# Variants of a minibinder against an Acetobacteraceae DUF3108 domain-containing protein

The target was a DUF3108 domain-containing protein from Acetobacteraceae, possibly a single domain of it.

Target sequence: MPFSRPAPEGLSRRVLLAGPMALACPPAVALPAELRFRVLRQGSDIGTHRVIVAETATGLIARTEVDIAVKLLGVTVFRFTHRFEEAWAGDRLAAATSRLDRNGSVTEMRAAAAEGAILVQGSAGRFRLAAEAAPLSWWDNRRLDRPLFANDTGKPEALRWTRSALPGGATLWRASGDEESEATYAADGTWIGWKTKAEDGSTVVYERA

Starting minibinder: MKFKFFDEKTNAKAKKILRKELRKAKKKKNGDDDDDDDDDVTDEEVDKIFEKLKYDPMNKFTGDEFKELIKEIL

Computed backbone of the complex, before any changes:
């Protein structure tokens, strides 16, 4: 049985105020937020992973930018860039795009809400997914308890989850199956760490920059 | 986010770089400016150094550290 969270008990909307003009408005629109990680491979800094989240009138847009270079004797032998964007209307994905350049080999993926589903087209093929489906982009754990697809290939992910409490109200979310990764979230839900094993067996860790 | 750092193309590029550097190191050790570069460096020597460098923090093998690694191989 997959994990499902009970409905939050007694949840109230917290009003976030940004500057003086928030006095006349409905609940305040938060300023764009940025998450920035150093990407470490076997302890060595190989690049960055950024997520920029901007709220919109109807939801939000989150952009992910990954820039990685692995060098041997000062020469870049592997370069990886990923540009991913996801647009949300309320709690539902409206659209997503991916451009991934792995060592000069470019692949693209697109996802869009249409006819009560998410239609995904990418290097893994074409898929019709449930309307609540989301890309596995990790930045918001509230969007992970639903059907997921890879945010690079578009492949539907068959995942098993475990969740563990950590000191200070933080949580550890471990995925296994099509993805073998773990993420750490602060008590307020902020993404603060990530760890996976690459195909070559090397350990990749994200540290807040 | 599935990382694949050392695929077949990356390995080939990396080993080409290593072979070139090993030839330079062998030339310095022997002191000669001669013949066929291919005879000086074996696939086994290249593979040995490549496997060490894949998992060591990258970019630290310059100058003296690379010379010490070569001594272990040669």
């Amino acid at each position: 049985m997959p994990f499902s969270r009970p409905a939050p008990e007694g949840l109230s909307r917290r009003v976030l105020l940004a500057g003086p003009m928030a006095l006349a408005c409905p609940p305040a629109v938060a300023l764009p937020a940025e998450l920035r990680f150093r990407v470490l491979r076997q302890g060595s800094d190989i690049g960055t992973h950024r997520v920029i989240v901007a709220e919109t009138a109807t939801g939000l847009i989150a952009r992910t930018e990954v820039d990685i270079a692995v060098k041997l004797l000062g020469v870049t032998v592997f370069r990886f860039t990923h540009r991913f964007e996801e647009a949300w209307a309320g709690d539902r994905l409206a659209a997503a795009t991916s451009r991934l350049d792995r060592n000069g080999s470019v692949t693209e993926m697109r996802a869009a809400a249409a006819e009560g589903a998410i239609l995904v087209q990418g290097s893994a093929g074409r898929f019709r997914l449930a309307a609540e489906a989301a890309p596995l982009s990790w930045w918001d754990n509230r969007r992970l308890d639903r059907p997921l697809f890879a945010n690079d290939t578009g492949k539907p992910e068959a995942l098993r989850w475990t969740r563990s409490a950590l000191p200070g109200g933080a949580t550890l979310w471990r995925a296994s199956g099509d993805e073998e990764s773990e993420a750490t979230y602060a008590a307020d839900g902020t993404w603060i760490g990530w760890k996976t094993k690459a195909e070559d067996g090397s350990t990749v860790v994200y540290e807040r920059a | 986010m599935k990382f694949k750092f050392f695929d077949e193309k990356t390995n080939a590029k990396a080993k080409k770089i290593l072979r070139k550097e090993l030839r330079k190191a062998k030339k310095k050790k022997n002191g000669d400016d001669d013949d066929d570069d291919d005879d000086d460096v074996t696939d086994e020597e290249v593979d040995k150094i490549f496997e060490k460098l894949k998992y060591d923090p990258m970019n630290k093998f310059t100058g003296d550290e690379f010379k010490e690694l070569i001594k272990e191989i040669l």

All structures and binding effects are model predictions, and experiments might show otherwise.

## 1. K4V and A14M

The K4V and A14M edits were predicted to help binding. In the binder's N-terminal loop, Val4 lay against target Glu199, as lysine had. In its first helix, Ala14 had only grazed target Leu72 and Val77, whereas Met14 rested on both, plausibly filling a hydrophobic gap. This variant became the working design.

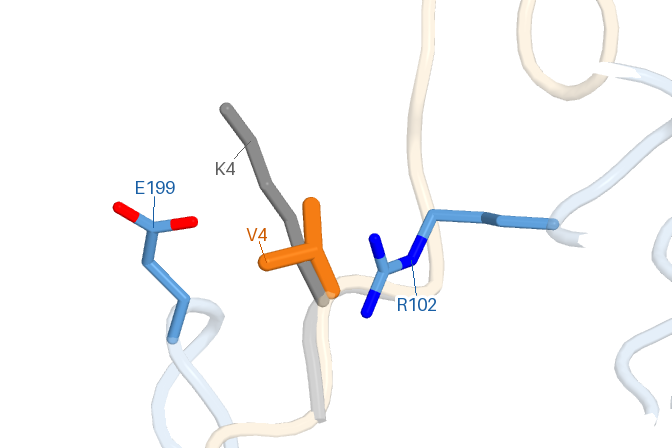
K4V beside target Arg102 and Glu199, with the old side chain gray, the new one orange and target residues blue. Each close-up shows one of several predicted models, with close polar atoms joined by dashes; a bond that most other predictions lack is treated as absent in the text.

## 2. M14W and I17Y

With M14W and I17Y, predicted recognition of the target was far poorer than in the working design. Trp14 added target Leu73 and Val75 to methionine's contacts, but Tyr17 lost isoleucine's hold on Leu72 and Val75. Nearby hydrogen bonds to target Asn103 and Val77 disappeared, suggesting that the bulky rings displaced the helix.

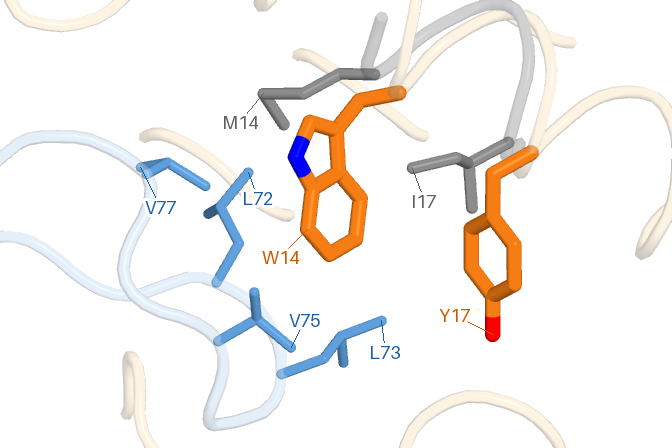
M14W and I17Y with target Leu72, Leu73, Val75 and Val77, the old binder overlaid on the new pose.

## 3. M1G and V4N

Next to the working design, the M1G and V4N variant was predicted to bind worse. Gly1 gave up methionine's contacts with target Phe80, His82 and Glu179 for a backbone hydrogen bond to Glu199, which Asn4 touched as valine had. Binder Asp7 and Lys9 lost their bonds to target Asn103, perhaps reflecting a looser N-terminal segment.

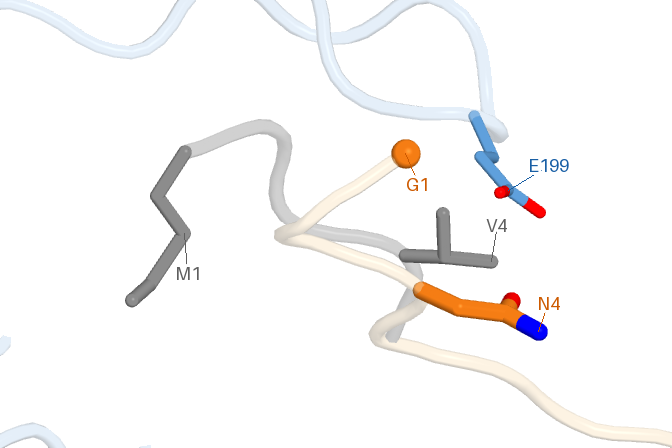
M1G and V4N near target Glu199, the old binder overlaid on the new pose.

## 4. V4N and M58L

For V4N with M58L, the predicted outcome was a gain of affinity. Asn4 stayed against target Glu199, while binder loop position 58 switched from target Leu72 to Val70, a suitably nonpolar partner for leucine. Binder Lys2 and Phe5 gained backbone hydrogen bonds to target Arg102 and Asp200, respectively. Both edits entered the working design, though their contributions could not be separated.

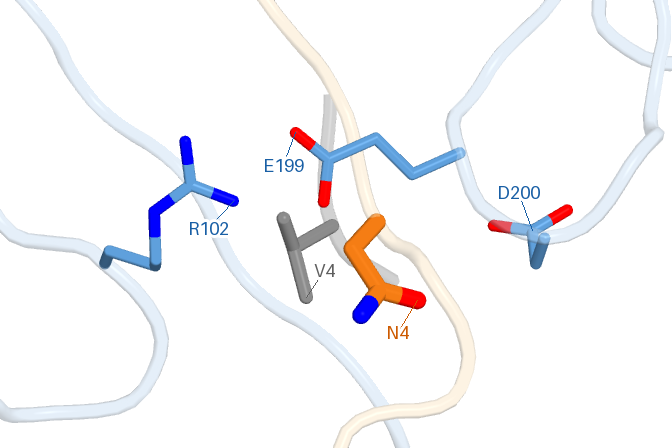
V4N with target Arg102, Glu199 and Asp200.

## 5. D56N and K60F

D56N and K60F made predicted binding weaker. Both loop positions kept their contacts: a backbone hydrogen bond from 56 to target Arg41, and contact between 60 and target Ser44. Binder Tyr55 and Pro57, however, lost backbone bonds to target Gln42 and Ser44. The loop may have shifted, and serine offered a phenyl ring little hydrophobic surface.

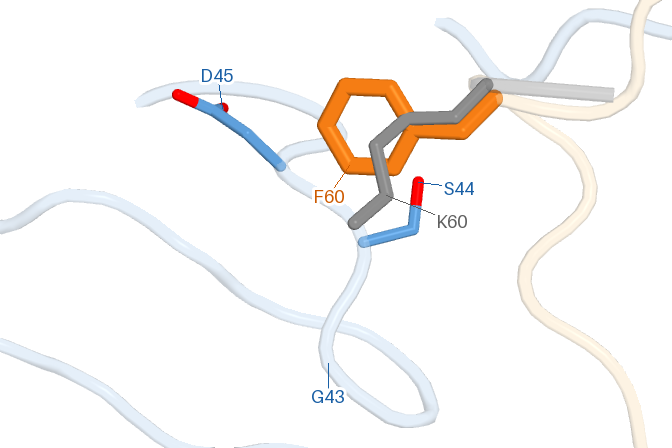
K60F with target Gly43, Ser44 and Asp45.

## 6. D7Y and Y55R

Carrying D7Y and Y55R, the binder was predicted to bind less well than the working design. Tyr7 kept aspartate's hydrogen bond to target Asn103 and added contacts with Phe78 and Arg102. Arg55 retained the backbone bond to target Gln42. Binder Phe5 lost its hold on target Asp200, which may have outweighed the additions.

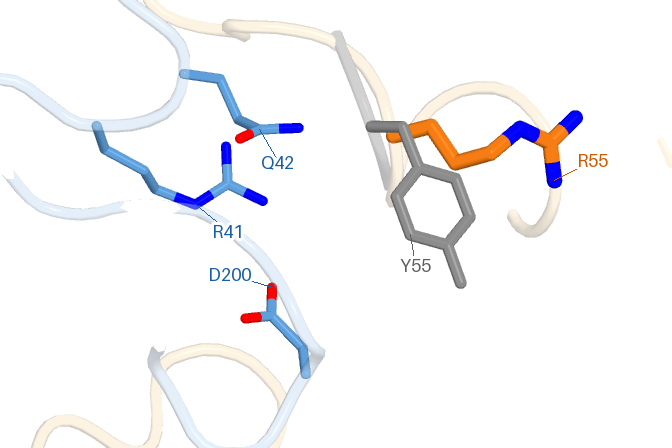
Y55R with target Arg41, Gln42 and Asp200.

## 7. F5D and F61S

The F5D and F61S edits were predicted to hurt binding greatly. Binder Phe5 had filled a largely hydrophobic site including target Ile46, Val70, Phe78, Ala198 and Val204. Asp5 abandoned it and placed a negative charge near target Asp200, while Ser61 lost phenylalanine's contact with target Leu73. Lost burial and charge repulsion probably both contributed.

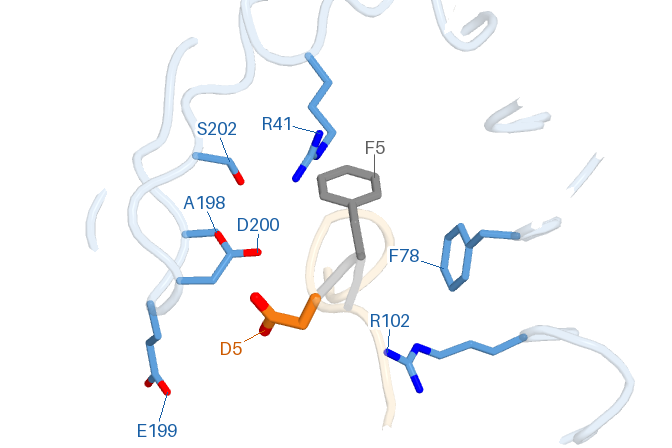
F5D with target Arg41, Phe78, Arg102, Ala198 and Asp200.

## 8. M1N and D56H

With M1N and D56H, predicted recognition was about equal to that of the working design. Asn1 replaced methionine's contacts with hydrogen bonds to target Thr196 and the Lys197 backbone, possibly an even trade. His56 kept the bond to target Arg41, which used the binder's backbone and so needed no particular side chain. Neither edit was retained.

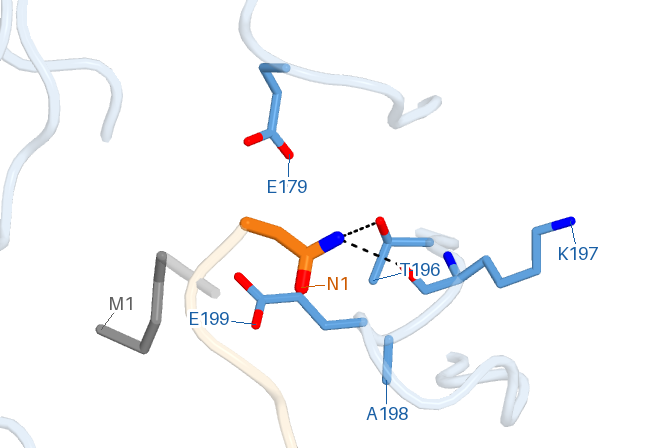
M1N with target Glu179, Thr196 and Lys197, the old binder overlaid on the new pose.

## 9. F3K and L58Q

Next to the working design, the F3K and L58Q variant was predicted to bind far worse. It could not be placed reliably on the target, so its contacts were unknown. Binder Phe3 had lain against target Ile68, Phe80, Trp194 and Val204, and Leu58 against Val70. Charged or polar replacements presumably suited these nonpolar surfaces poorly.

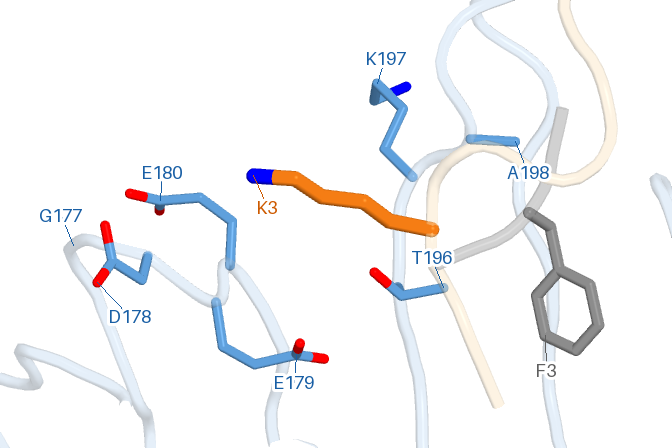
F3K with target Asp178, Glu179, Thr196 and Ala198.

## 10. F6Y and T10I

For F6Y with T10I, the predicted outcome was a large loss of affinity. Tyr6 kept phenylalanine's contact with target Asp200 but not Arg41. Binder Thr10 had hydrogen-bonded to target Asn103 and the Val77 backbone; Ile10, lacking a hydroxyl, merely leaned on Phe78 and Asn103. This small polar anchor may have been needed to position the helix.

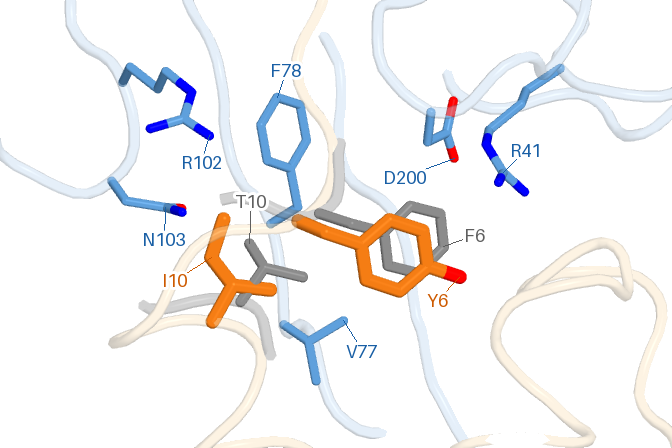
T10I and F6Y with target Arg41, Val77, Phe78, Asn103 and Asp200.

## 11. F5M and N59W

F5M and N59W made predicted binding much weaker. Met5 reached target Arg41, Val70 and Phe78 but missed the rest of phenylalanine's site. Trp59 touched target Arg41, Val70 and Leu72 but lost asparagine's hydrogen bonds to the backbone of Asp45, Ala69 and Lys71. Hydrophobicity alone apparently could not replace shape and polar pairing.

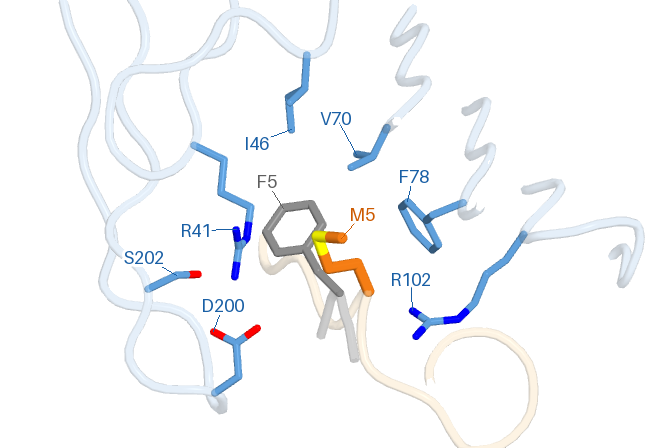
F5M with target Arg41, Ile46, Val70, Phe78 and Asp200.

## 12. F3V and L58A

Carrying F3V and L58A, the binder was severely impaired in predicted binding relative to the working design. Val3 kept the backbone pairing with target Glu199 and touched Phe78 and Phe80, but no longer reached Ile68, Trp194 or Val204. Ala58 lost target Val70, and neighboring loop bonds to Arg41 and Gln42 vanished. The smaller side chains probably underfilled their sites.

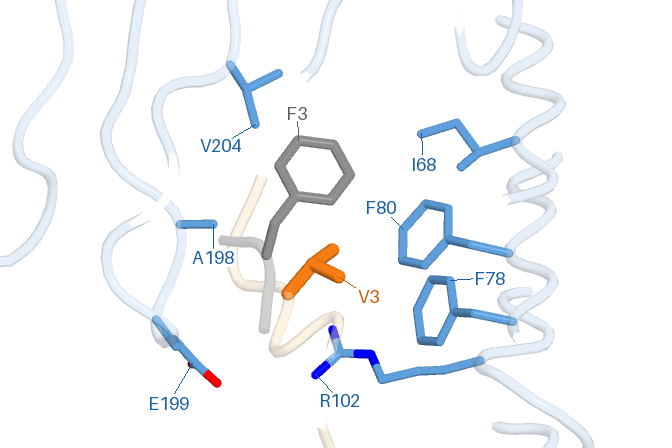
F3V with target Ile68, Phe78, Phe80, Glu199 and Val204.

## 13. M1G and P57V

The M1G and P57V edits were predicted to hurt binding substantially. Gly1 lost methionine's contacts and only brushed target Glu199. Binder Pro57 had rested on target Gln42, with backbone bonds to Arg41 and Ser44, whereas Val57 made no lasting contact. Proline's rigidity may have held this loop in shape.

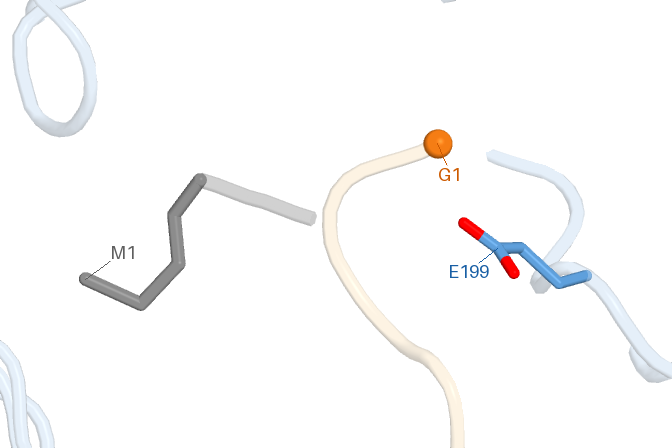
M1G near target Glu199, the old binder overlaid on the new pose.

## 14. I17F and F61I

With I17F and F61I, predicted recognition was far poorer than in the working design. Phe17 added target Leu73 to isoleucine's contacts, while Ile61 only skimmed the leucine that Phe61 had covered. Binder Thr10 also lost its packing against target Val77. As with Tyr17, a ring may have crowded the helix, although the change at 61 could equally have been responsible.

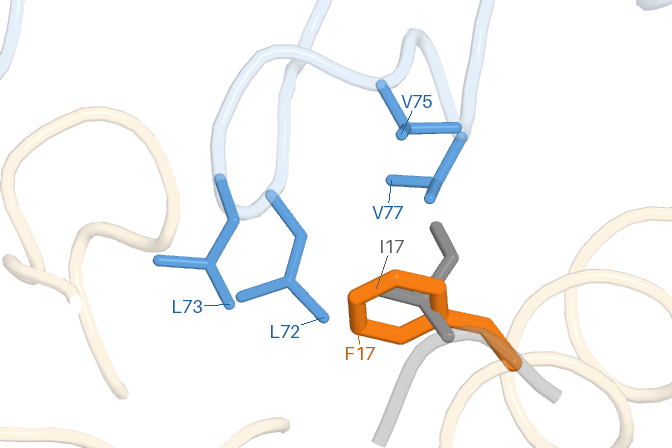
I17F with target Leu72, Leu73, Val75 and Val77.

## 15. K13R and Y55L

Next to the working design, the K13R and Y55L variant was predicted to bind better. Binder Lys13 had simply lain against target Val77; Arg13 added hydrogen bonds to its backbone and to Asn103, as a guanidinium group readily can. Leu55 kept the backbone bond to target Gln42 and settled against Gly201 and Ser202. Either edit could have helped, and both entered the working design.

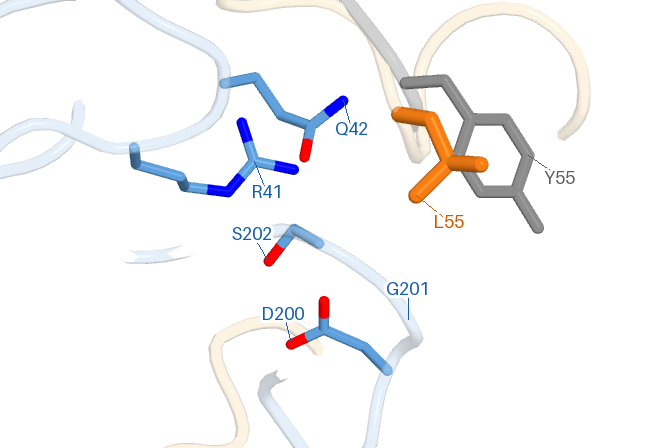
Y55L with target Gln42, Gly201 and Ser202.

## 16. F6R and R13E

For F6R with R13E, the predicted outcome was a steep loss of affinity. Arg6 touched target Asp200, as phenylalanine had, without forming a salt bridge. Glu13 stayed against target Val77 but lost arginine's hydrogen bonds, probably because a carboxylate cannot donate them. Binder Lys54 and Leu55 also lost backbone bonds to target Arg41 and Gln42.

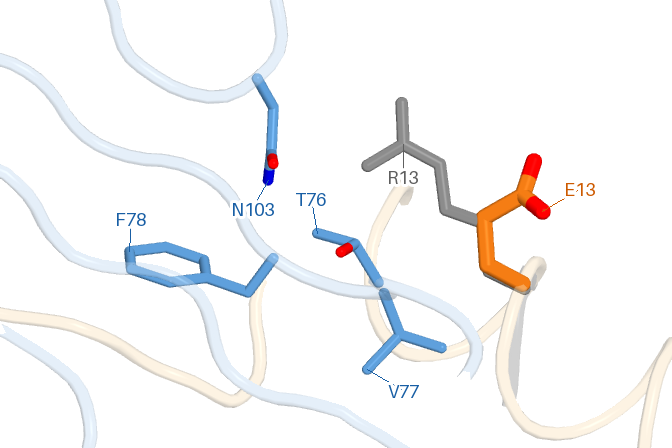
R13E with target Thr76, Val77, Phe78 and Asn103.

## 17. N59D and K60E

N59D and K60E made predicted binding weaker. Asp59 remained bonded to target Lys71 but lost the backbone of Asp45 and Ala69, consistent with removal of asparagine's amide donor. Glu60 touched target Ser44, which lysine had not held steadily in the working design, but this apparently did not compensate.

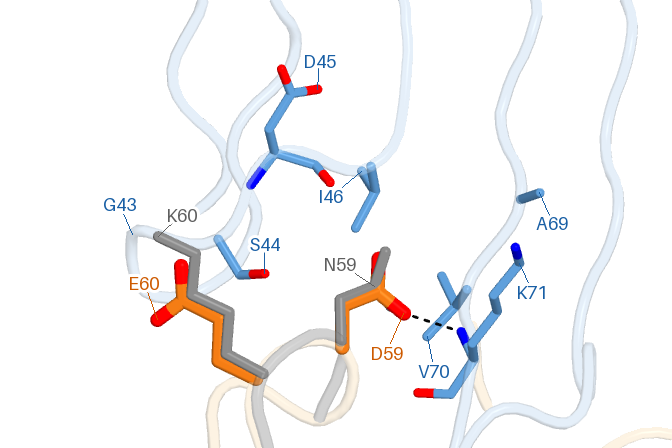
N59D and K60E with target Ser44, Asp45, Ala69 and Lys71.

## 18. M1S and I17V

Carrying M1S and I17V, the binder was essentially unchanged in predicted binding. Ser1 traded methionine's contacts for target Thr196, again suggesting that methionine was replaceable. Val17 kept isoleucine's contacts with target Leu72 and Val75 and added Leu73, so a smaller branched side chain seemed sufficient. Neither edit was retained.

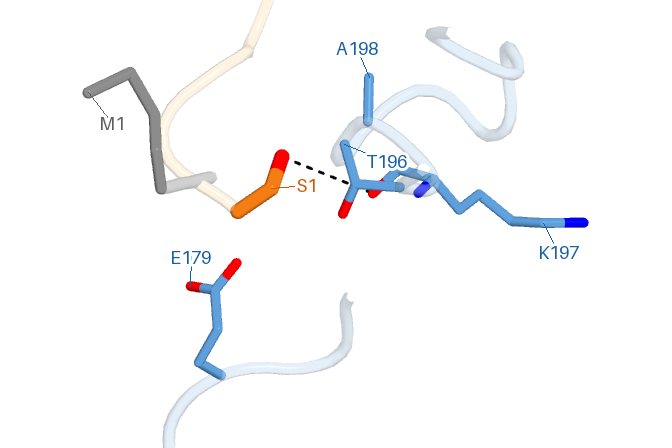
M1S with target Glu179, Thr196 and Lys197, the old binder overlaid on the new pose.

## Final design and target preferences

Variant 15 was the best overall, carrying K4N, K13R, A14M, Y55L and M58L relative to the start. It was predicted to bind far better than the starting design, with a confidently modelled interface.

Final sequence: MKFNFFDEKTNARMKKILRKELRKAKKKKNGDDDDDDDDDVTDEEVDKIFEKLKLDPLNKFTGDEFKELIKEIL

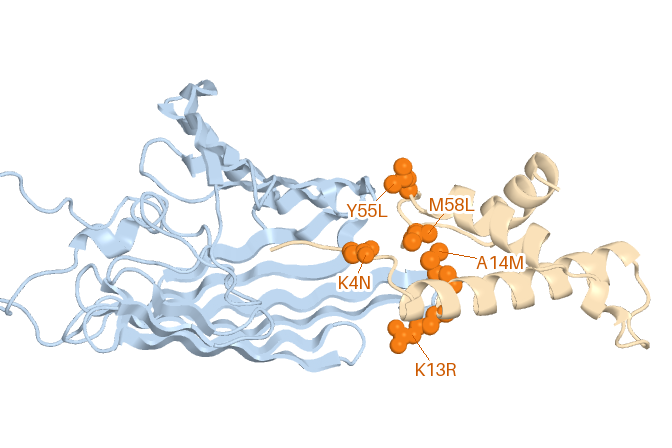
The final complex, with the target pale blue, the binder pale orange and side chains differing from the start as orange spheres.

Because edits came in pairs, preferences at single positions remained inferences. The predictions favored phenylalanines at binder positions 3 and 5, covering the target's hydrophobic strand residues around Phe80 and Val70. Along target Leu72 to Val77, they favored Met14, a branched aliphatic residue at 17, and Phe61. Binder Thr10 and Arg13 supplied hydrogen bonds to target Asn103 and the Val77 backbone. In the binder's later loop, the favored set was Leu55 against target Gly201 and Ser202, rigid Pro57, Leu58 against Val70, and the Asn59 amide facing exposed target backbone.

Binder positions 1, 4 and 56 appeared more tolerant, although both Gly1 variants fared worse. The predictions argued against smaller or polar residues at 3, 5, 58 and 61, aromatic rings at 17, and loss of hydrogen-bond donors at 10, 13 and 59.